# Side-chain swaps in a nanobody against a bacterial Ig-like domain

The target was a bacterial Ig-like domain-containing protein from unclassified Elusimicrobiota.

Target sequence: MKSVVKNAFDSLKIKPVAPVRPIVDFPVQNETIYSSHYTIRVSASEKAESVDVSIDQGTWQACRKSEGFWWYDWSGFDNGEHEVTARTPGKGGRYLVATPVEFMVERPN

Starting nanobody, numbered sequentially along the chain: AVQLQASGGGFVQPGGSLRLSCAASGFTFDDYTMGWFRQAPGKEREFVSAIIWIFGKTYYADSVKGRFTISRDNSKNTVYLQMNSLRAEDTATYYCAAKDIGYPGLYKEEAYEYWGQGTQVTVSS

The two are predicted to dock like this:
Amino acid sequence: MKSVVKNAFDSLKIKPVAPVRPIVDFPVQNETIYSSHYTIRVSASEKAESVDVSIDQGTWQACRKSEGFWWYDWSGFDNGEHEVTARTPGKGGRYLVATPVEFMVERPN
Amino acid sequence: AVQLQASGGGFVQPGGSLRLSCAASGFTFDDYTMGWFRQAPGKEREFVSAIIWIFGKTYYADSVKGRFTISRDNSKNTVYLQMNSLRAEDTATYYCAAKDIGYPGLYKEEAYEYWGQGTQVTVSS
Repeated sequence: MKSVVKNAFDSLKIKPVAPVRPIVDFPVQNETIYSSHYTIRVSASEKAESVDVSIDQGTWQACRKSEGFWWYDWSGFDNGEHEVTARTPGKGGRYLVATPVEFMVERPN
Repeated sequence: AVQLQASGGGFVQPGGSLRLSCAASGFTFDDYTMGWFRQAPGKEREFVSAIIWIFGKTYYADSVKGRFTISRDNSKNTVYLQMNSLRAEDTATYYCAAKDIGYPGLYKEEAYEYWGQGTQVTVSS
């Protein structure tokens, strides 16, 4: 007779679903960008109606949705250290915000 | 109601240290960036440091990098500013403030919606 008692790790792992914060997929932390144009990719909840990015704590810029991801085409940036974060609308007029990602730009002359 | 109370100011000699505290109540810290600003007599208020509470990510004005450290204590709902190697130009009234995490302008005082009363820091020989 096959045992009907399953391993506790396999059959009883019930976790509450945590709120999904957006995640900046690209750039990755500490990436160095060598180009003059770059496309930022953000993952967000399937329920997200919009995603914005902020570069260097600046104004929020809307992403376009395509292929199950959110994208922002970024150009006109200076060499040096940068950061990017993302947000999606949350409950009560507030936003869910991604962990900021730090990266470098080293464009050729 | 959000309330912020800054404390820990005082008189100190150049090269000395002080720790400022900002006790906060009436809101969920995970939704805020906590900041320190300062204003010297006859000057405009300027950014000093900030921490994004939920992530613990810190930001500093260039003039204080390496000397000041912002930190948080979740159990006490308190933000700290450890000020080391103090200089005469650090003399100012120091204010703590809170900015909605989803609102832009971390370095700009206009972006901060809640403000504590200031605490005076005086650095003099």

Every structure and binding outcome here was predicted, with no measurements behind it.

## K to L at position 57, I to F at position 101

Relative to the starting nanobody, swapping K to L at position 57 and I to F at position 101 greatly weakened the predicted association. K57 in CDR2 had formed a salt bridge with target E102, while I101 in CDR3 rested against target V97. The variant had no reliable bound pose. Losing the charge or crowding V97 could each have been responsible. The starting design remained the current lead.

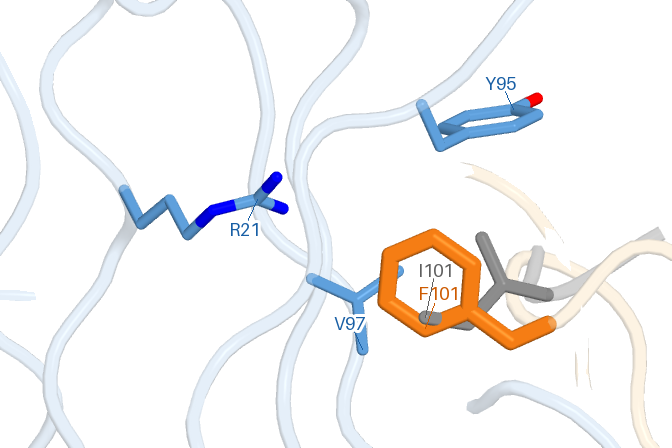
I to F at position 101 near target R21, Y95 and V97, with the old side chain gray, the new one orange and target residues blue. In every panel, a dashed line is a polar contact in that particular model; some don't hold up in repeat predictions, and the text doesn't count them.

## I to S at position 52, G to F at position 102

The design with I to S at position 52 and G to F at position 102 was predicted to lose much of its affinity. Binder I52 had only grazed target Q57 and P100, and the G102 backbone had hydrogen-bonded to target W60 and R87. The new ring may have been too bulky, but no dependable pose emerged to separate the effects. Neither swap was kept.

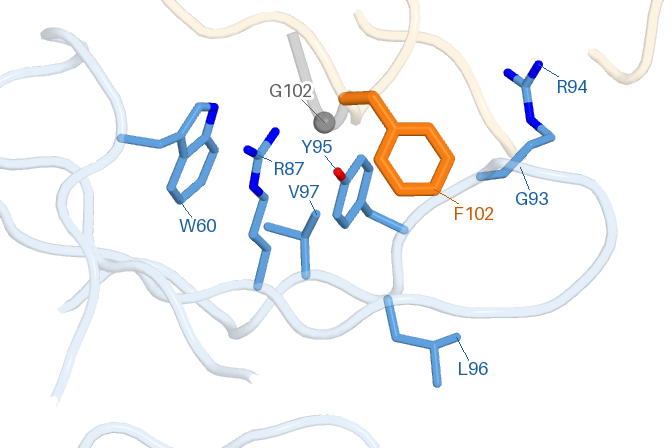
G to F at position 102, laid onto the earlier pose, near target W60, R87, Y95 and V97.

## Y to L at position 32, L to G at position 106

Adding Y to L at position 32 and L to G at position 106 was expected to make binding weaker. In CDR1, L32 could not replace the hydrogen bond from Y32 to target R94. In CDR3, G106 merely brushed target Q57, where leucine had packed. Either loss could explain the decline, and the current lead stood.

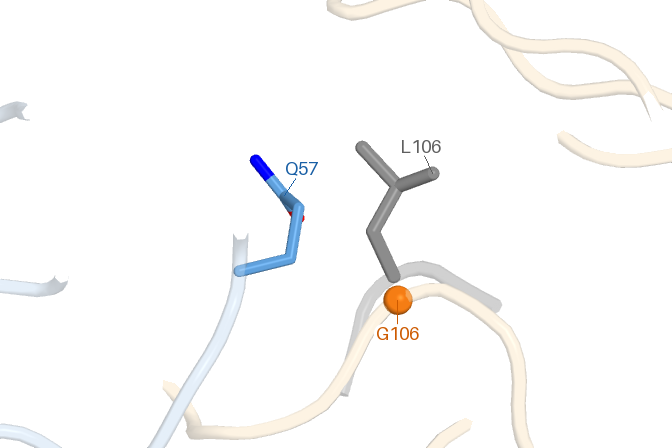
L to G at position 106 beside target Q57.

## D to N at position 100

With D to N at position 100, computed affinity came out about even with the current lead. The neutral amide gave up the salt bridge to target R94, and binder F55 lost contact with target V97. Meanwhile, binder K57 gained a salt bridge to target E83, which perhaps compensated. The swap was not carried forward.

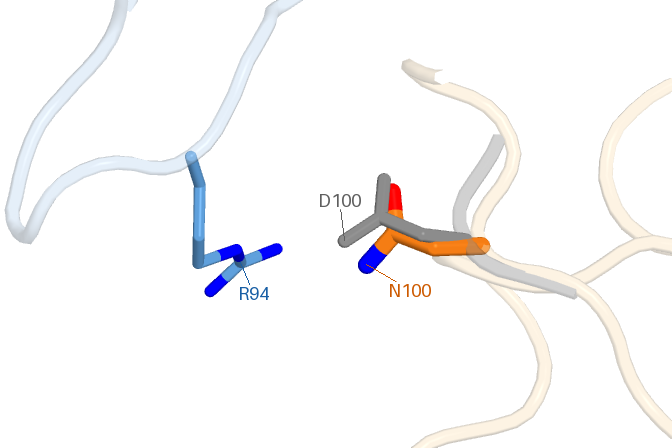
D to N at position 100 beside target R94.

## I to L at position 52, Y to S at position 59

For I to L at position 52 with Y to S at position 59, the binding prediction was strongly unfavorable. Binder Y59 had hydrogen-bonded to target Q57 and E83 and leaned against E83, whereas I52 made only glancing contact. The variant could not be placed with confidence. Serine was plausibly too short to stand in for tyrosine, though L52 may have contributed. Both swaps were dropped.

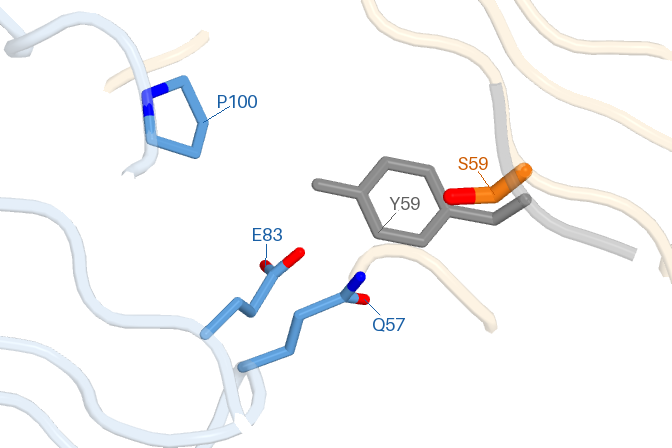
Y to S at position 59 near target Q57, E83 and P100.

## G to I at position 102

Modelling placed G to I at position 102 roughly level with the current lead. Isoleucine kept the backbone hydrogen bond to target W60 and reached target Y95, but lost the bond to R87. Binder I52 and P104 gained packing, while Y59 lost its bond to target Q57. The gains and losses apparently balanced, and glycine stayed.

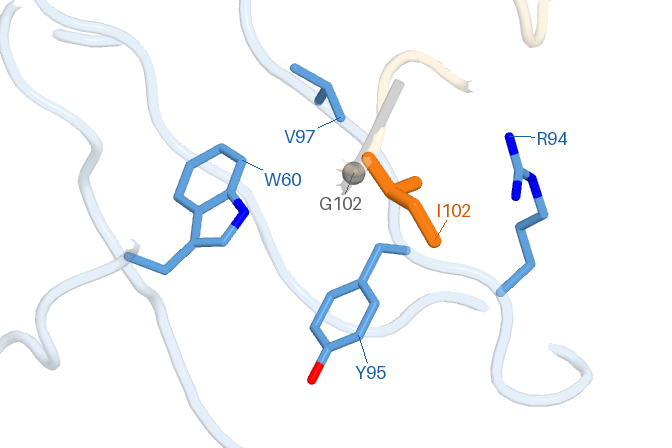
G to I at position 102 near target W60, R94, Y95 and V97.

## I to K at position 101

Relative to the current lead, I to K at position 101 sharply weakened the modelled association. Isoleucine had made a hydrophobic contact with target V97, and the lysine design found no convincing pose. Putting a charge against that nonpolar surface probably cost too much in lost hydration. I101 was retained.

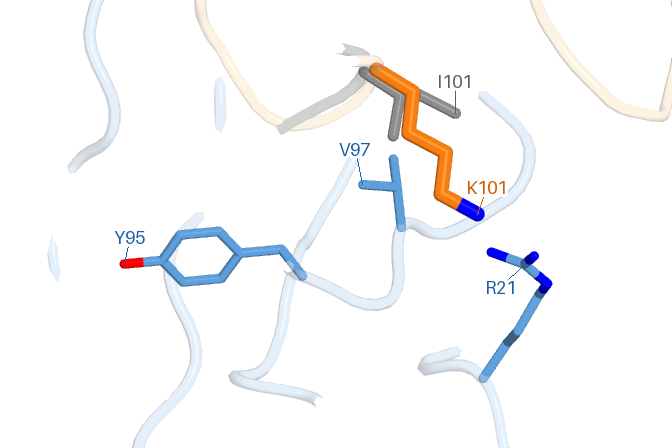
I to K at position 101, laid onto the earlier pose, near target R21, Y95 and V97.

## F to N at position 29, G to L at position 102

The design with F to N at position 29 and G to L at position 102 was predicted to gain affinity. Binder L102 kept the backbone bond to target W60 and, although the R87 bond disappeared, spread its side chain across target R94, Y95 and V97. Among the nearby shifts, binder G105 gained a backbone-to-backbone hydrogen bond with target Q57, and P104 moved from target W60 to G58.

Neither residue at position 29 made steady contact, so leucine seemed the likelier contributor, though it was not tested alone. This design became the current lead.

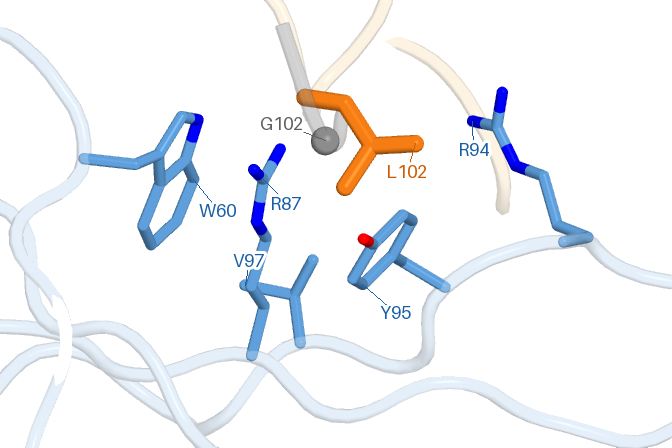
G to L at position 102 near target W60, R87, R94, Y95 and V97.

## I to V at position 54, L to S at position 102

Adding I to V at position 54 and L to S at position 102 was expected to loosen binding. Binder position 54 only skimmed target R21 either way. S102 recovered the backbone bond to target R87 and still touched Y95, but no longer covered R94 or V97. This suggested that nonpolar coverage was worth more here than the hydrogen bond. The current lead was unchanged.

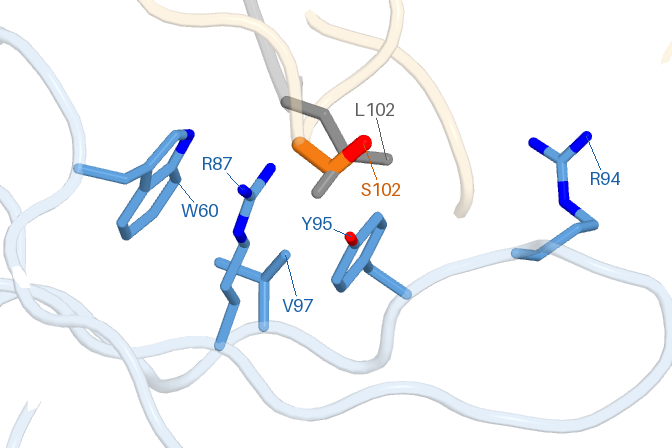
L to S at position 102 near target W60, R87, R94, Y95 and V97.

## L to Y at position 102

With L to Y at position 102, predicted affinity came out far behind the current lead. Leucine had fitted against target R94, Y95 and V97, but tyrosine gave no trustworthy pose. Together with the earlier phenylalanine design, this suggested too little room for a rigid aromatic ring. Leucine stayed.

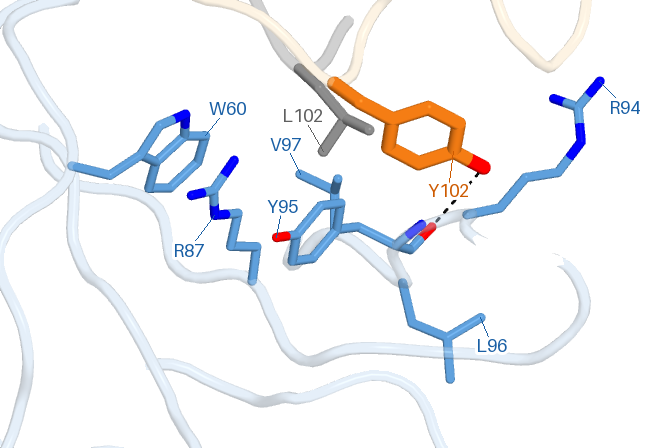
L to Y at position 102 near target W60, R94, Y95 and V97.

## D to R at position 100

The computed effect of D to R at position 100 on binding was strongly unfavorable. Aspartate had paired with target R94, and reversing its charge left the complex without a reliable arrangement. Since neutral asparagine had been tolerated earlier, repulsion or bulk seemed a better explanation than the missing salt bridge alone. The swap was discarded.

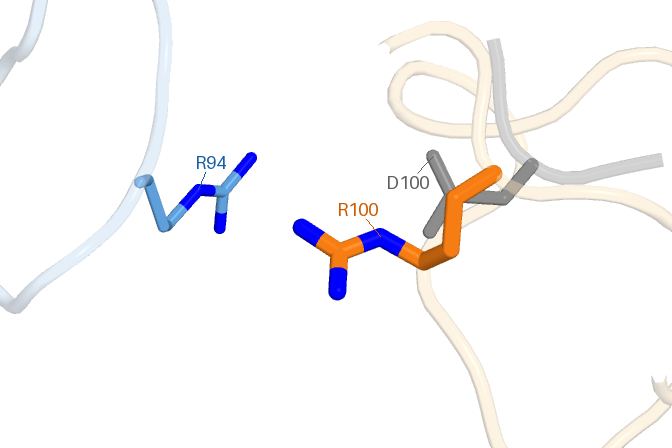
D to R at position 100 beside target R94.

## D to S at position 31, P to R at position 104

The prediction placed D to S at position 31 with P to R at position 104 above the current lead. Proline had rested only on target G58. Arginine hydrogen-bonded to target S54 and lay against S54, Q57, G58 and W60, a stretch that seemed to suit its long chain and polar tip. Binder G105 also gained further hydrogen bonding to target Q57.

Those gains apparently outweighed the losses at target R94, where S31 gave up the salt bridge and L102 its packing. Both swaps entered the current lead.

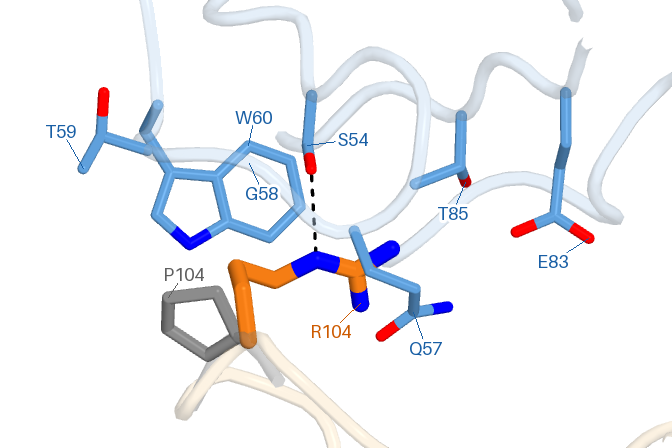
P to R at position 104 near target S54, Q57, G58 and W60.

## R to P at position 104

Relative to the current lead, R to P at position 104 greatly weakened the predicted association. Proline again reached only target G58, and backbone hydrogen bonds from binder G105 and L106 to target Q57 were lost. This single reversal isolated the value of R104, which probably steadied the neighboring loop as well as making its own contacts. Arginine was kept.

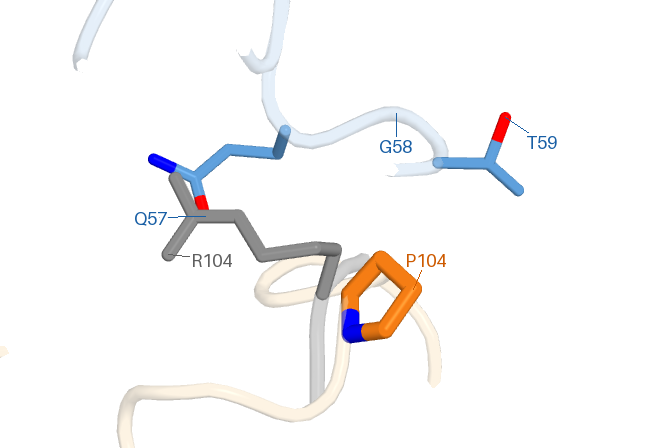
R to P at position 104, with the old binder laid onto the new pose, near target Q57, G58 and T59.

## Y to K at position 59, R to Y at position 104

The design with Y to K at position 59 and R to Y at position 104 was predicted to suffer a large loss of affinity. It replaced both the tyrosine that bonded to target E83 and the arginine that spanned target S54 and W60. Lysine might in principle have paired with E83, but no credible pose appeared, and the blame could not be divided. Neither swap survived.

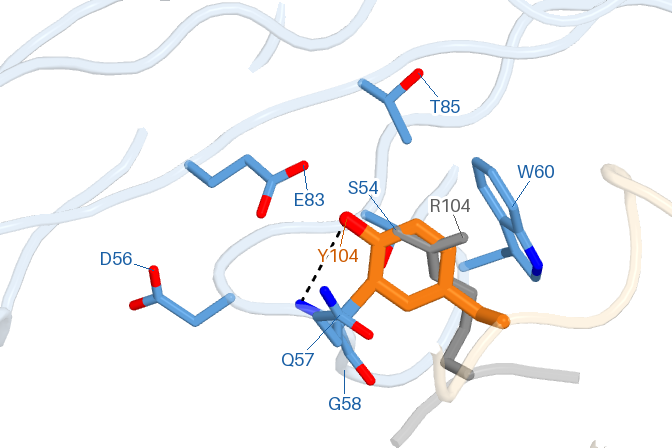
R to Y at position 104 near target S54, Q57, G58 and W60.

## N to F at position 29, R to P at position 104

Adding N to F at position 29 and R to P at position 104 was expected to make binding much weaker. Binder N29 had only grazed target R94, whereas R104 had been broadly engaged. The new pose was uncertain. Proline alone had already caused a large decline, so this said little about position 29. The current lead held.

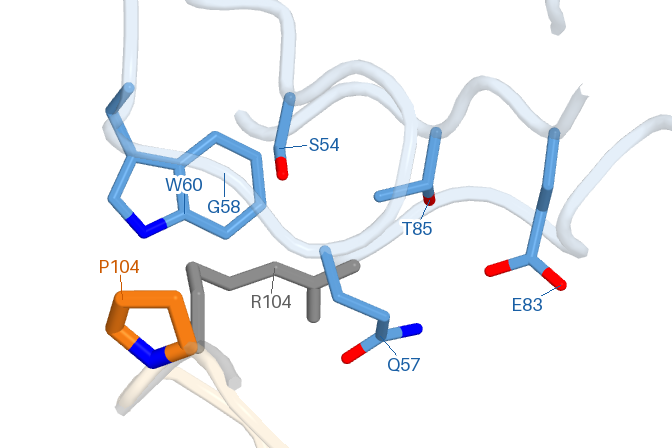
R to P at position 104 near target S54, Q57, G58 and W60.

## I to S at position 52, R to N at position 104

With I to S at position 52 and R to N at position 104, computed affinity came out far behind the current lead. Binder I52 had lightly touched target P100, and the variant had no well-defined placement. Asparagine probably lacked arginine's reach across target S54 and W60, although S52 might also have disturbed CDR2. Both swaps were set aside.

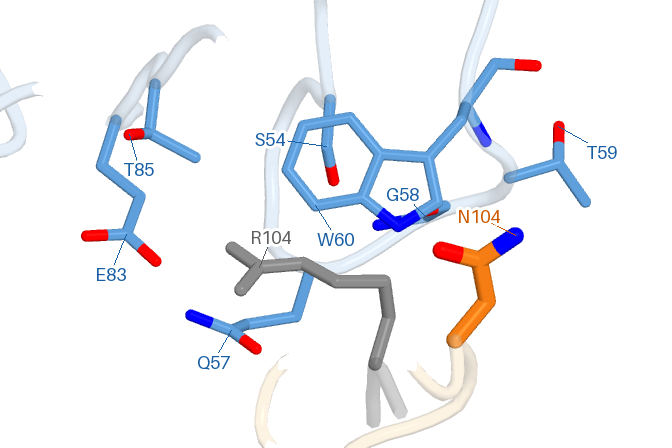
R to N at position 104 near target S54, Q57, G58 and W60.

## S to D at position 31

For S to D at position 31, the binding prediction was favorable. Serine had scarcely reached target R94, while aspartate restored both packing and the salt bridge. Binder L102 regained its contact with R94, and F55 settled against target R21. The earlier serine swap had evidently been a cost masked by the arrival of R104. This design became the current lead.

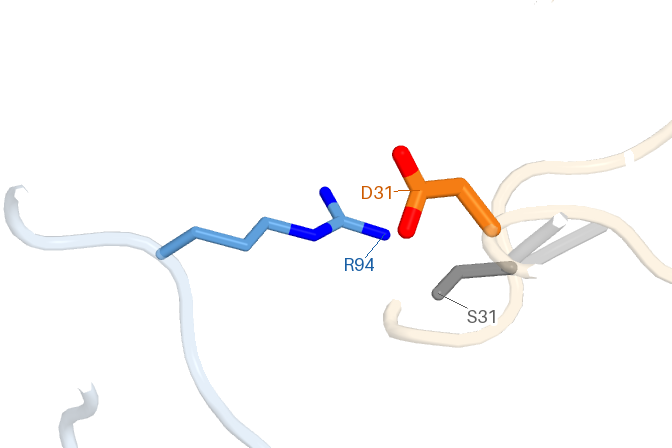
S to D at position 31 beside target R94.

## K to Y at position 57

Modelling placed K to Y at position 57 far below the current lead. Lysine had formed salt bridges with target E83 and E102 while lying against target P100. Tyrosine yielded no reliable pose, probably because a neutral ring could not satisfy this acidic patch. That reading also fitted the earlier design carrying L57. Lysine was retained.

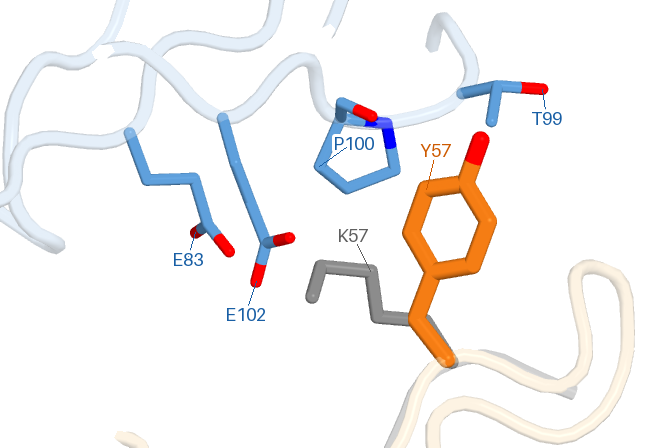
K to Y at position 57, laid onto the earlier pose, near target E83, T99, P100 and E102.

## The final design

The best design overall was: AVQLQASGGGFVQPGGSLRLSCAASGFTNDDYTMGWFRQAPGKEREFVSAIIWIFGKTYYADSVKGRFTISRDNSKNTVYLQMNSLRAEDTATYYCAAKDILYRGLYKEEAYEYWGQGTQVTVSS

It carried F to N at position 29, G to L at position 102 and P to R at position 104. Its predicted binding was far better than that of the starting nanobody, and its interface was modelled with confidence.

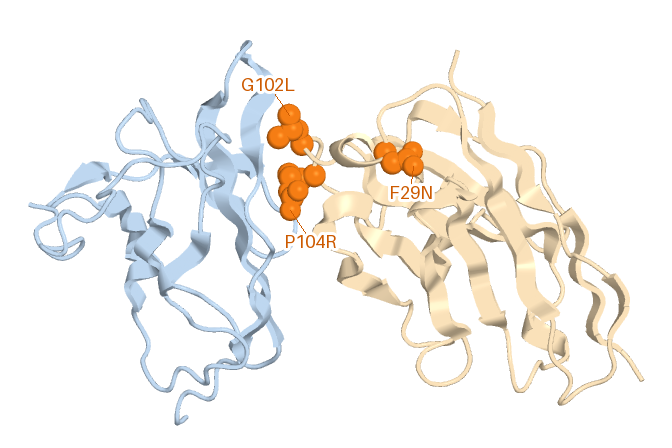
The final complex, with the target pale blue, the binder pale orange and side chains that differ from the start as orange spheres.

## What this target wants from a binder

The predictions favored complementary charges: binder D31 and D100 beside target R94, and binder K57 against target E83 and E102. Position 100 tolerated neutral asparagine, while position 31 did better with aspartate than with serine.

Around target Y95 and V97, they favored aliphatic side chains, namely binder I101 and L102. At position 104 they favored a long arginine reaching target S54 and W60, with the G105 and L106 backbones holding target Q57. Binder Y59 on target E83 and F55 along target V97 to P100 completed the modelled interface, although Y59 was never changed alone and F55 was never changed at all.

The predictions argued against positive charge at binder positions 100 and 101, an aromatic ring at 102, losing the lysine at 57, and trading the arginine at 104 for proline.